The target was a bacterial MerR family transcriptional regulator.

Target sequence: MKEDLLAIGKMAKLNRISITTLRLYDEKGLLKPRYVDPDTGYRYYSIDQNARLDMIAYMKELGMSLSEIGQALQKEDITLIEELLARKNEQLHQQMRQLKARHDAVERAIQSIERYRKSPATGTLSLEYIDRRYAWGIPCPENFYSSGIRSYETSLQALRHTLAQQGLEQIHSYNIGTTIGREDFLAERFVPGQIFLFAGRDLPLRDGAPRIVDSGMYACIYLDNYDDEIPCARMLLDYCRRNNYRVSGDYICEVMTGFHVFDNDPRSMFLRLQVPVAFVK

Starting minibinder sequence: MSEEERIKEMYENFLGFAEQFSGDPELQKLAGKLLEKFMEAVGKLSEEELKELMDKFEKAIYYRYQEKLRR

Computed backbone of the complex, before any changes:
Amino acid sequence: MKEDLLAIGKMAKLNRISITTLRLYDEKGLLKPRYVDPDTGYRYYSIDQNARLDMIAYMKELGMSLSEIGQALQKEDITLIEELLARKNEQLHQQMRQLKARHDAVERAIQSIERYRKSPATGTLSLEYIDRRYAWGIPCPENFYSSGIRSYETSLQALRHTLAQQGLEQIHSYNIGTTIGREDFLAERFVPGQIFLFAGRDLPLRDGAPRIVDSGMYACIYLDNYDDEIPCARMLLDYCRRNNYRVSGDYICEVMTGFHVFDNDPRSMFLRLQVPVAFVK
Amino acid sequence: MSEEERIKEMYENFLGFAEQFSGDPELQKLAGKLLEKFMEAVGKLSEEELKELMDKFEKAIYYRYQEKLRR
């Protein structure tokens, strides 16, 4: 009974790979020819070597590099293959999380643009229903209402640094917010509480949990300049008082979009000032 | 506070909310119909489920009001 040997061209065709690929596998030690003609140097393979080519193809389909495949085949150890597959599975989970984050960022950008286009004229007071939100933030390190926009940027940098240490590398695509506590807002004491971003409930951060911002009706005012916040916040409070709306939670100043790059003035910010309201009494 | 007291507060808040549209008989009718559905659910749903139901009522009225404003 004679052994079936296939010239490299036949072996390549049978397995739907290139001759160059088979030569690369020989050079890398992944698959050696069964016989090399000593006179011509021509490579011959056995049909039973199809099983190894199938294994190599399977590992490539799973996203393994030739280096990883070589390590797995060289050791002939199922435990090493399991370890390599576990690493690949973790890499895939990481890629899926990154893709979800990108998709969510695009959705946030679309929502911000739509809200800008649908917003009332700057300075217009209105009621809006807002769904439950999740705030990921820190206490403001300083009072930027008394120190100006540089102090606000310092607070934003502190937020960025804290979230980066917790595993969120970039915050540019999120709506940034700041609070004034309910009692401080009612007293017209402009002392910031928290600086934060709005994101999903399950943001995968180390050592963090979000604060819940409840769903409900909010009294809102929109503005397009940082310097108008305090006057507009007072207008918002007066609006609540005139209409007998009970302020039921913290004041939030929300930066609605990061697309103010079309304006060279750093004070040009699209903001929504908001307080939750109840209609009792 | 008791669950009953918090549910009563939800009801009272919705009544006050519905009054914001008192000048529009169609929105008042809608609010009334939705409030009837809320009252039918009281005692059958948890406080959180009732909150979610009330949120749906408020959203429905708000969006109908917004559609009216676009005219």
């Amino acid at each position: 009974m004679k052994e079936d040997l296939l010239a490299i061209g036949k072996m390549a065709k049978l397995n739907r790979i290139s001759i160059t690929t088979l030569r690369l596998y020989d050079e890398k030690g992944l698959l050696k020819p069964r016989y090399v003609d000593p006179d011509t140097g021509y490579r011959y393979y056995s049909i039973d070597q199809n099983a190894r080519l199938d294994m190599i193809a399977y590992m490539k389909e799973l996203g393994m590099s030739l280096s990883e495949i070589g390590q797995a085949l060289q050791k002939e150890d199922i435990t090493l293959i399991e370890e390599l597959l576990a690493r690949k599975n973790e890499q895939l989970h990481q890629q899926m999380r990154q893709l979800k984050a990108r998709h969510d960022a695009v959705e946030r950008a679309i929502q911000s643009i739509e809200r800008y286009r649908k917003s009332p004229a700057t300075g217009t007071l209105s009621l809006e229903y807002i769904d439950r939100r999740y705030a990921w933030g820190i206490p403001c390190p300083e009072n930027f209402y008394s120190s100006g926009i540089r102090s606000y940027e310092t607070s934003l940098q502190a937020l960025r640094h804290t979230l980066a240490q917790q595993g969120l590398e970039q915050i540019h695509s999120y709506n940034i917010g700041t609070t004034i506590g309910r009692e401080d807002f009612l007293a017209e004491r402009f002392v910031p509480g928290q600086i934060f971003l709005f994101a999903g409930r399950d943001l995968p951060l180390r050592d963090g949990a979000p604060r819940i911002v409840d769903s409900g009706m909010y009294a809102c005012i929109y503005l397009d300049n940082y310097d108008d916040e305090i006057p507009c916040a007072r207008m918002l409070l007066d609006y609540c008082r005139r209409n007998n709306y009970r302020v039921s939670g913290d004041y939030i100043c929300e930066v609605m979009t990061g697309f103010h790059v079309f304006d060279n003035d750093p004070r040009s910010m699209f903001l929504r000032l908001q307080v939750p309201v109840a209609f009792v009494k | 506070m008791s669950e009953e007291e918090r549910i009563k507060e939800m009801y009272e808040n919705f009544l006050g909310f519905a009054e914001q549209f008192s000048g529009d008989p169609e929105l008042q009718k809608l609010a009334g119909k939705l409030l009837e559905k809320f009252m039918e659910a009281v005692g059958k749903l948890s406080e959180e489920e009732l909150k979610e139901l009330m949120d749906k009522f408020e959203k429905a009225i708000y969006y109908r009001y917004q559609e009216k404003l676009r005219r």

All structures and outcomes here were predicted by computation, and none was checked at the bench.

The first mutant had arginine in place of the binder's Glu58 and threonine in place of Lys59, both on helix 3. The original residues lay against the target's Tyr129, and Lys59 formed a salt bridge with its Asp131. Versus the parent sequence (the best design so far), this mutant was predicted to bind far more weakly. It had no reliable pose, though losing the salt bridge may have contributed.

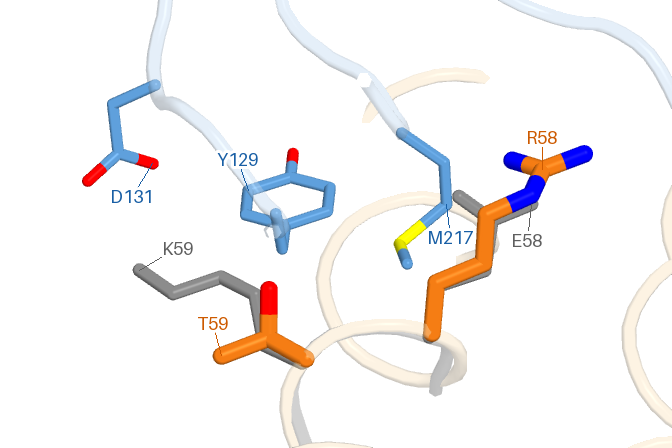
Arg58 and Thr59 overlaid on the parent pose near Tyr129, Asp131 and Met217, with old side chains gray, new ones orange and target residues blue. In every panel, a dashed line is a polar contact in that particular model; the text goes by what most predictions agree on, which may be fewer bonds.

On helix 1, aspartate went in place of Glu9, which paired with the target's Arg246, and valine in place of Gln20, which touched its Phe279 and hydrogen-bonded to its Tyr245. Predicted binding went down sharply, and the binder could not be placed with confidence. Both replacements are shorter and may have fallen short of their partners.

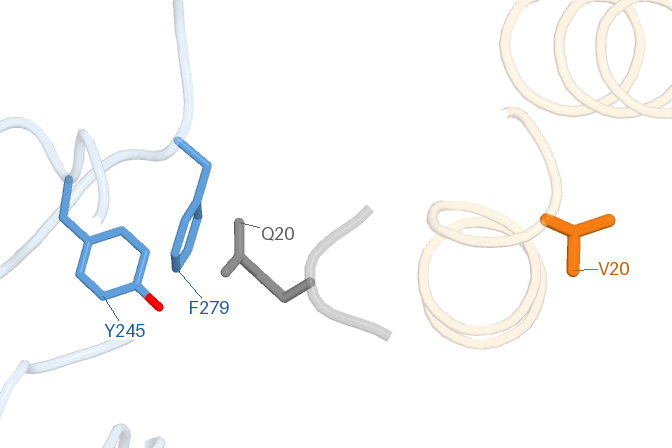
Valine in place of Gln20, overlaid on the parent pose near the target's Tyr245 and Phe279.

Next came valine in place of Asn13 and arginine in place of Tyr62. Asn13 touched the target's Ala278 and hydrogen-bonded to its Phe279 backbone, while Tyr62 rested on its Glu128 and Tyr129. With these mutations, the modelled complex formed much less readily, and its geometry was uncertain. Valine's side chain cannot hydrogen-bond and arginine lacks an aromatic ring, so either could have been responsible.

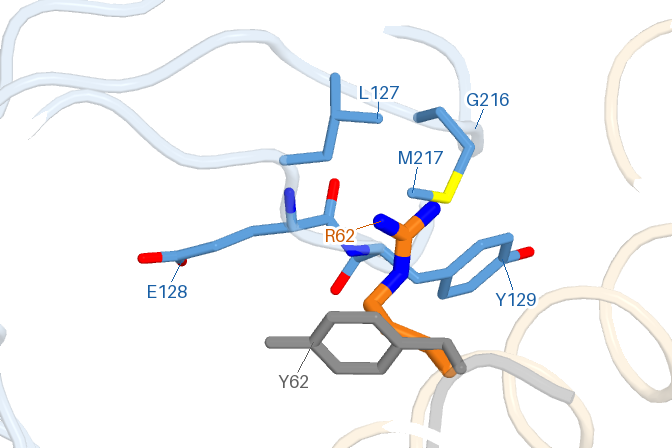
Arginine in place of Tyr62, overlaid on the parent pose near the target's Glu128, Tyr129 and Met217.

Another mutant put methionine in place of Gln20, the partner of the target's Tyr245 and Phe279, and aspartate in place of Met39, a helix 2 residue with no lasting target contact. Computationally, it bound far more favorably and became the parent sequence. Met20 nestled against the target's Leu127, Tyr245 and Phe279, while Asp39 stayed clear. The hydrogen bonds from Gln20 and from the binder's Lys51 to the target's Ser215 backbone were lost. A long, flexible, nonpolar side chain plausibly suited this hydrophobic patch, although the two mutations were never separated.

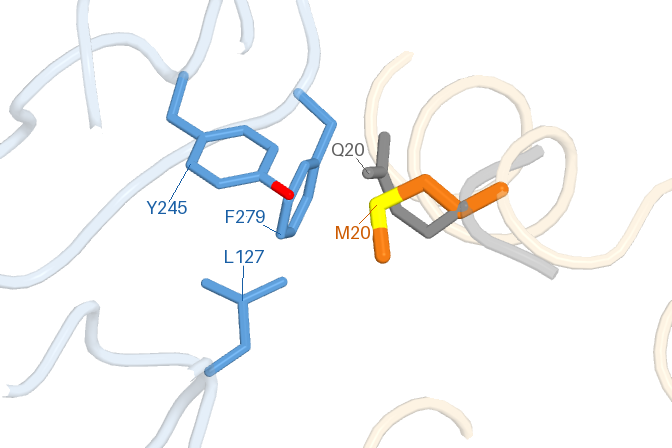
Methionine in place of Gln20 among the target's Leu127, Tyr245 and Phe279.

Alanine in place of Glu9, glutamate in place of Asp55 and asparagine in place of Tyr62 followed. The old residues had respectively paired with the target's Arg246, hydrogen-bonded to its Ser215, and covered its Glu128, Tyr129 and Met217. The predicted verdict was strongly destabilizing for binding. No dependable pose emerged, perhaps because a charge pair and an aromatic surface disappeared together.

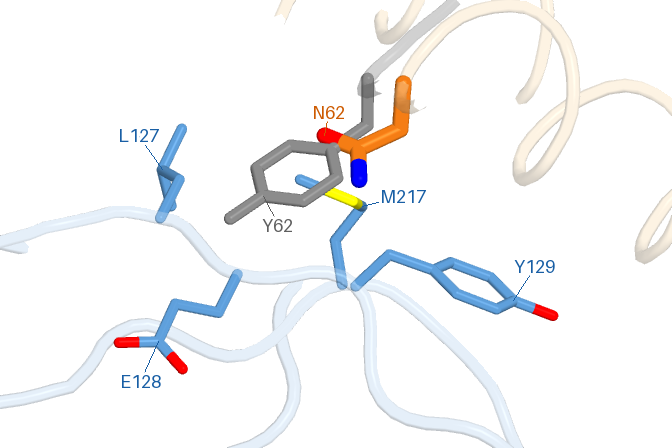
Asparagine in place of Tyr62 near the target's Leu127, Glu128, Tyr129 and Met217.

Helix 1 then received phenylalanine in place of both Glu9 and Asn13, and leucine in place of Glu12. Glu9 and Asn13 made the polar links to the target's Arg246 and Phe279, while Glu12 only grazed its Val280. Against the parent sequence, the mutant was expected to bind much more weakly, and it found no convincing position. Added hydrophobic bulk apparently could not substitute for those links.

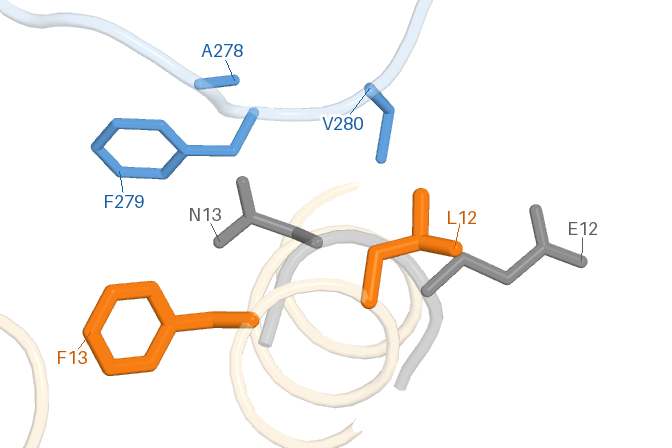
Phe13 and Leu12 overlaid on the parent pose near the target's Ala278, Phe279 and Val280.

A single mutation put glutamate in place of Ala60, a helix 3 residue that did not engage the target. Predicted binding went up, and the mutant became the parent sequence. Glu60 made no steady contact either, but the binder's Asp55 gained a hydrogen bond to the target's Tyr129. The benefit was presumably indirect.

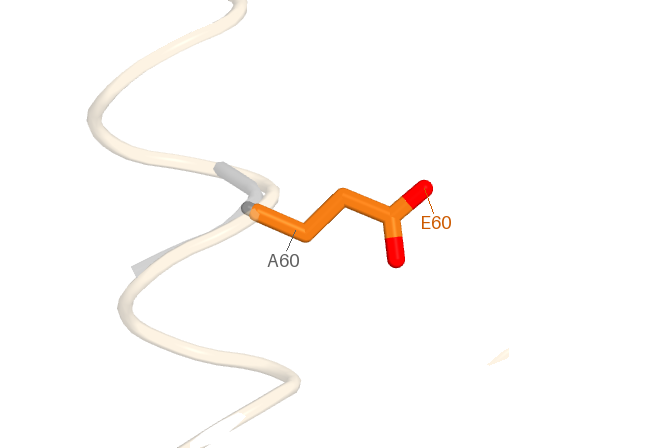
Glutamate in place of Ala60, with no target residue close enough to draw.

Tyrosine in place of Lys51 was combined with lysine in place of Glu58. Lys51 had only brushed the target's Asp214, and Glu58 its Gly216, Met217 and Phe279. Upon these changes, the complex was predicted to form far less readily. The binder shifted, setting Tyr51 against the target's Arg132 and Ile212, and Lys58 against its Tyr129 and Ser215, with hydrogen bonds to the serine. The binder's Asn13 and Phe17 left Phe279 for Asp214 and Tyr129, and Glu9 lost its salt bridge. The new contacts seemingly did not repay what helix 1 gave up.

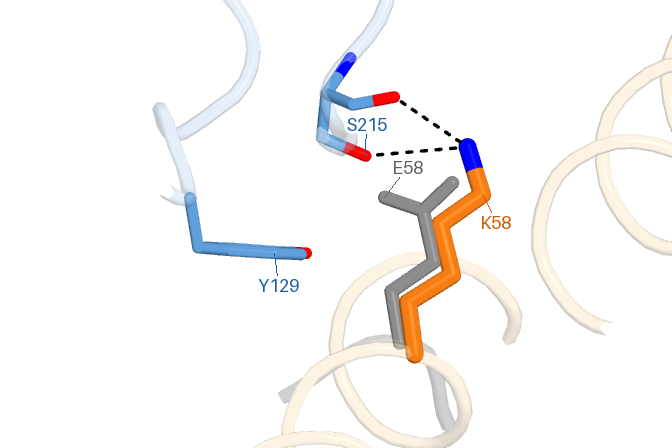
Lysine in place of Glu58 beside the target's Tyr129 and Ser215, with the old binder laid onto the new pose.

Tyrosine in place of Lys51, at the fringe of the target's Asp214, was also paired with lysine in place of Leu69, which had no target partner. In the model, this binder compared very unfavorably with the parent sequence. The pose moved, and neither new residue held a contact, leaving the cause unclear.

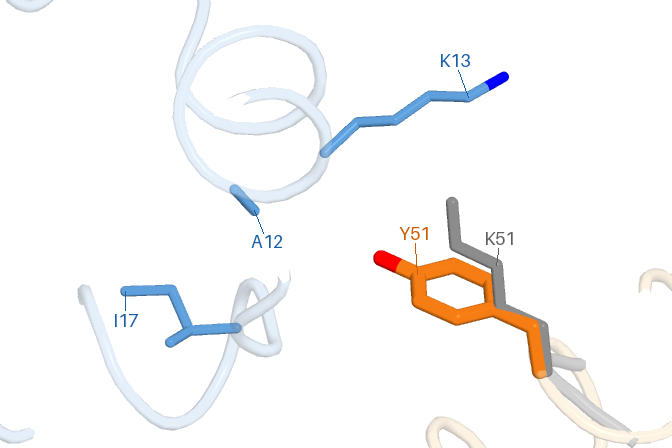
Tyrosine in place of Lys51 near the target's Ala12, Lys13 and Ile17, with the old binder laid onto the new pose.

Lysine in place of Glu58, which skimmed the target's Gly216, Met217 and Phe279, was then tried alone. It was predicted to be highly destabilizing for binding and gave no trustworthy pose. Such light contacts hardly explain the loss, but in this parent sequence the charge reversal was enough to cause it.

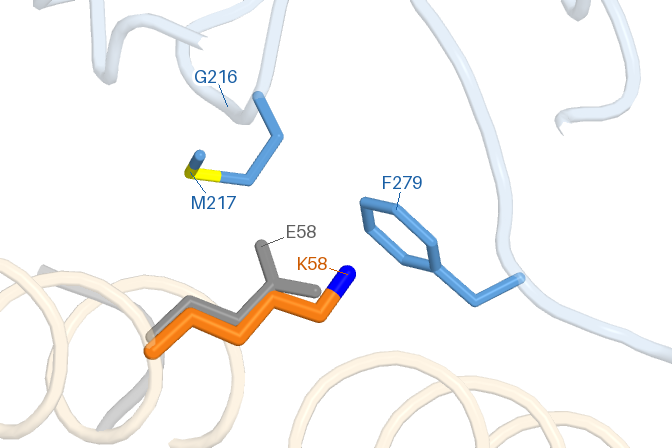
Lysine in place of Glu58, overlaid on the parent pose near the target's Gly216, Met217 and Phe279.

The next mutant carried leucine in place of Glu19, alanine in place of Met20 and tyrosine in place of Glu58. Glu19 had no steady partner, Met20 sat on the target's Leu127, Tyr245 and Phe279, and Glu58 touched the target lightly. Its computed binding was far weaker than that of the parent sequence. Tyr58 reached the target's Tyr129 and Met217, but neither Leu19 nor Ala20 held a contact. The binder's Asp55 also lost its bond to Tyr129, and Tyr62 left Met217. Vacating the hydrophobic patch was a likely cost.

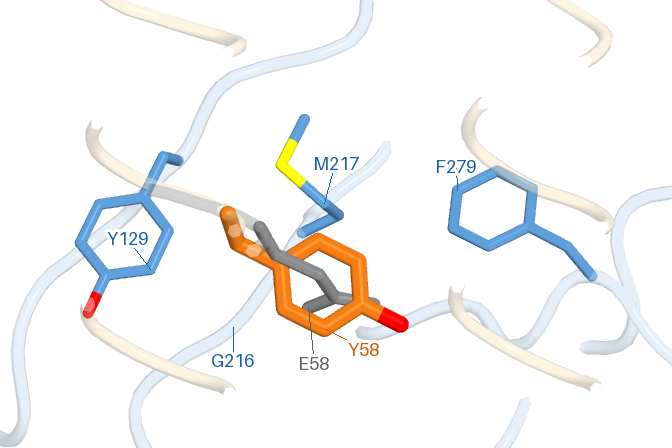
Tyrosine in place of Glu58 near the target's Tyr129, Gly216, Met217 and Phe279.

Arginine went in place of Lys33, a helix 2 residue outside the interface. Predicted binding stayed about where it was, and the parent sequence was retained. Arg33 kept the positive charge and also stayed off the target, which probably explains the indifference.

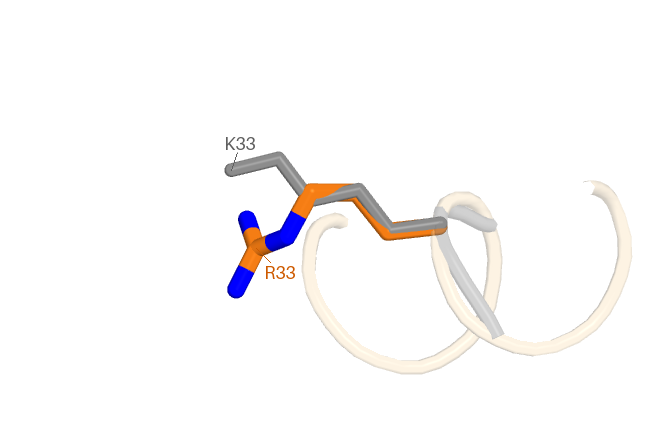
Arginine in place of Lys33, with no target residue within drawing range.

Serine in place of Glu19 was joined by lysine in place of Leu69, where neither original residue had a stable target contact. The modelled complex formed far less readily. The new residues had no such contact either, so the interface offered no explanation. Lys69 had now appeared in two poor mutants, though never alone.

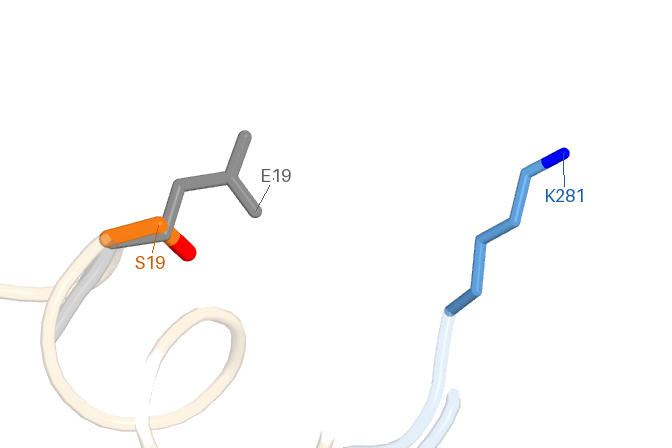
Serine in place of Glu19 near the target's Lys281.

Tyrosine was tried in place of Phe17, whose ring lay on the target's Met217 and Phe279. Computationally, the mutant bound comparably to the parent sequence, which stayed unchanged. Tyr17 kept the same partners, suggesting that the ring did the work and the hydroxyl added little.

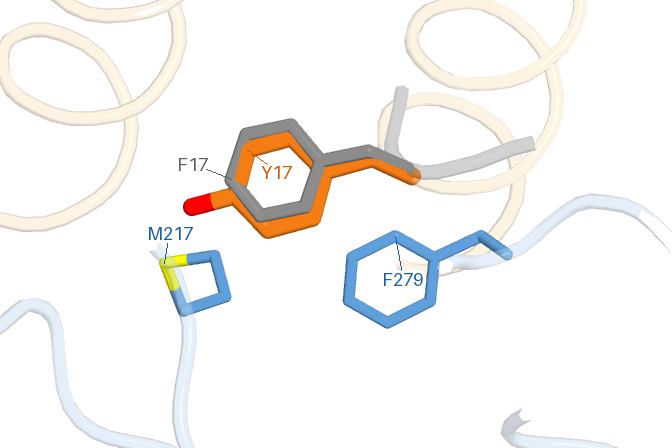
Tyrosine in place of Phe17 against the target's Met217 and Phe279.

Serine in place of Glu19, tyrosine in place of Lys51 and lysine in place of Glu58 were then combined. Glu19 had no regular partner, while Lys51 and Glu58 made only glancing contacts around the target's Asp214 and Met217. The predicted effect was stabilizing for binding, and this became the parent sequence.

The binder shifted much as it had with Tyr51 and Lys58 alone. Tyr51 met the target's Arg132 and Ile212, and Lys58 lay on its Tyr129 and hydrogen-bonded to its Ser215. Glu9 again lost its salt bridge, Asn13 moved to the target's Asp214, and Phe17 traded its Phe279 for Tyr129 and Gly216. This time, however, Ser19 touched Phe279 and hydrogen-bonded to its backbone. The serine was the only difference from that earlier double mutant, and it probably restored helix 1's hold on Phe279 in the shifted pose.

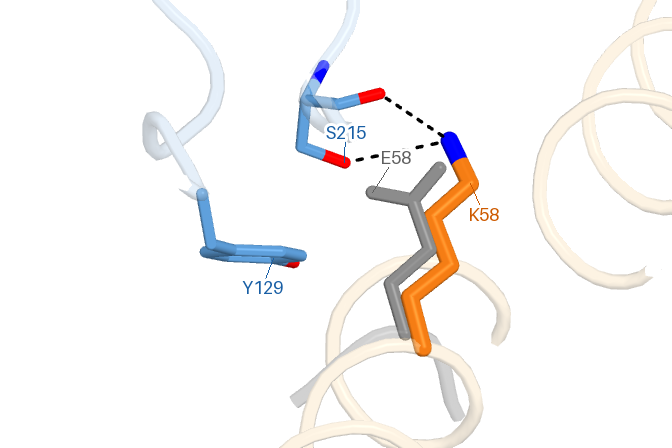
Lysine in place of Glu58 by the target's Tyr129 and Ser215, with the old binder superposed on the new pose.

Leucine in place of Phe17 came with arginine in place of Tyr62. Both rings had rested on the target's Tyr129 and Met217, and Phe17 also on its Gly216. Relative to the parent sequence, the mutant was predicted to bind far more weakly. Its placement was uncertain, plausibly because that shared surface lost its aromatic cover.

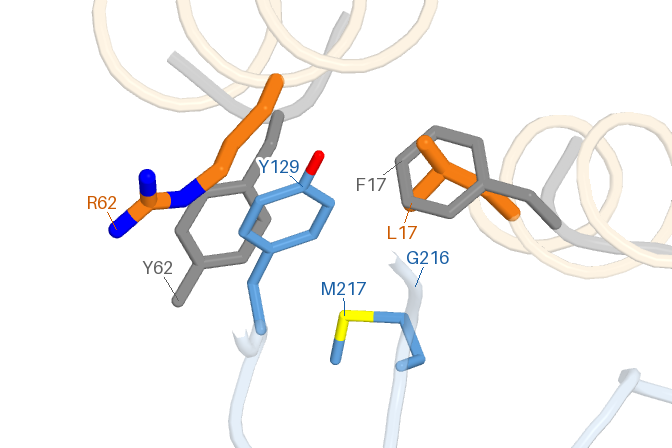
Leu17 and Arg62 near the target's Tyr129, Gly216 and Met217.

On helix 3, methionine went in place of Glu48, which formed salt bridges with the target's Arg132 and Arg201, and proline in place of Lys58, the partner of its Tyr129 and Ser215. Predicted binding fell steeply, with no credible pose. Methionine cannot form those salt bridges and proline tends to break helices, so either could have done the damage.

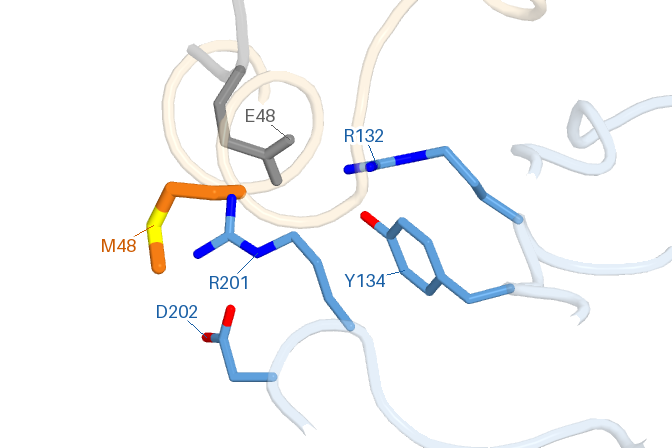
Methionine in place of Glu48, overlaid on the parent pose near the target's Arg132, Tyr134, Arg201 and Asp202.

The best design overall carried Ser19, Met20, Asp39, Tyr51, Lys58 and Glu60. It had a confidently modelled interface and was predicted to bind far better than the starting design.

Final sequence: MSEEERIKEMYENFLGFASMFSGDPELQKLAGKLLEKFDEAVGKLSEEELYELMDKFKKEIYYRYQEKLRR

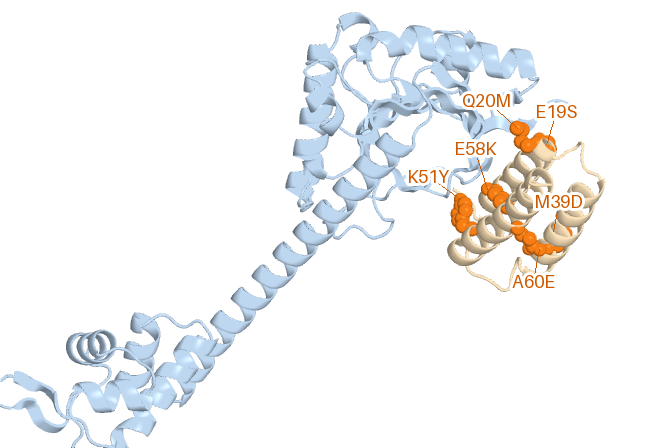
The whole final complex, with the target pale blue, the binder pale orange and the side chains that differ from the start as orange spheres.

For this target, the predictions favored nonpolar cover over its strands, supplied by helices 1 and 3. Binder position 20 suited a long hydrophobic side chain, with methionine reaching the target's Leu127, Met217, Tyr245 and Val277 through Phe279. Aromatic rings at binder positions 17 and 62 covered the target's Tyr129 and Met217, and the binder's Phe21 also leaned on Met217.

Around this core, the predictions favored matched polar partners: acids at binder positions 48 and 55 for the target's Arg132, with Glu48 also reaching its Arg201, and lysine at binder position 59 for its Asp131. The binder's Ser19, Tyr51 and Lys58 helped as a set, with the serine bonding to the target's Phe279 backbone. Asp39 and Glu60 were carried along without direct contacts.

The predictions argued against Lys58 without its companions. They also disfavored short side chains at binder position 20, nonaromatic ones at 62, hydrophobic ones at 13, proline within helix 3 and lysine at 69, although each of these was seen only alongside other mutations.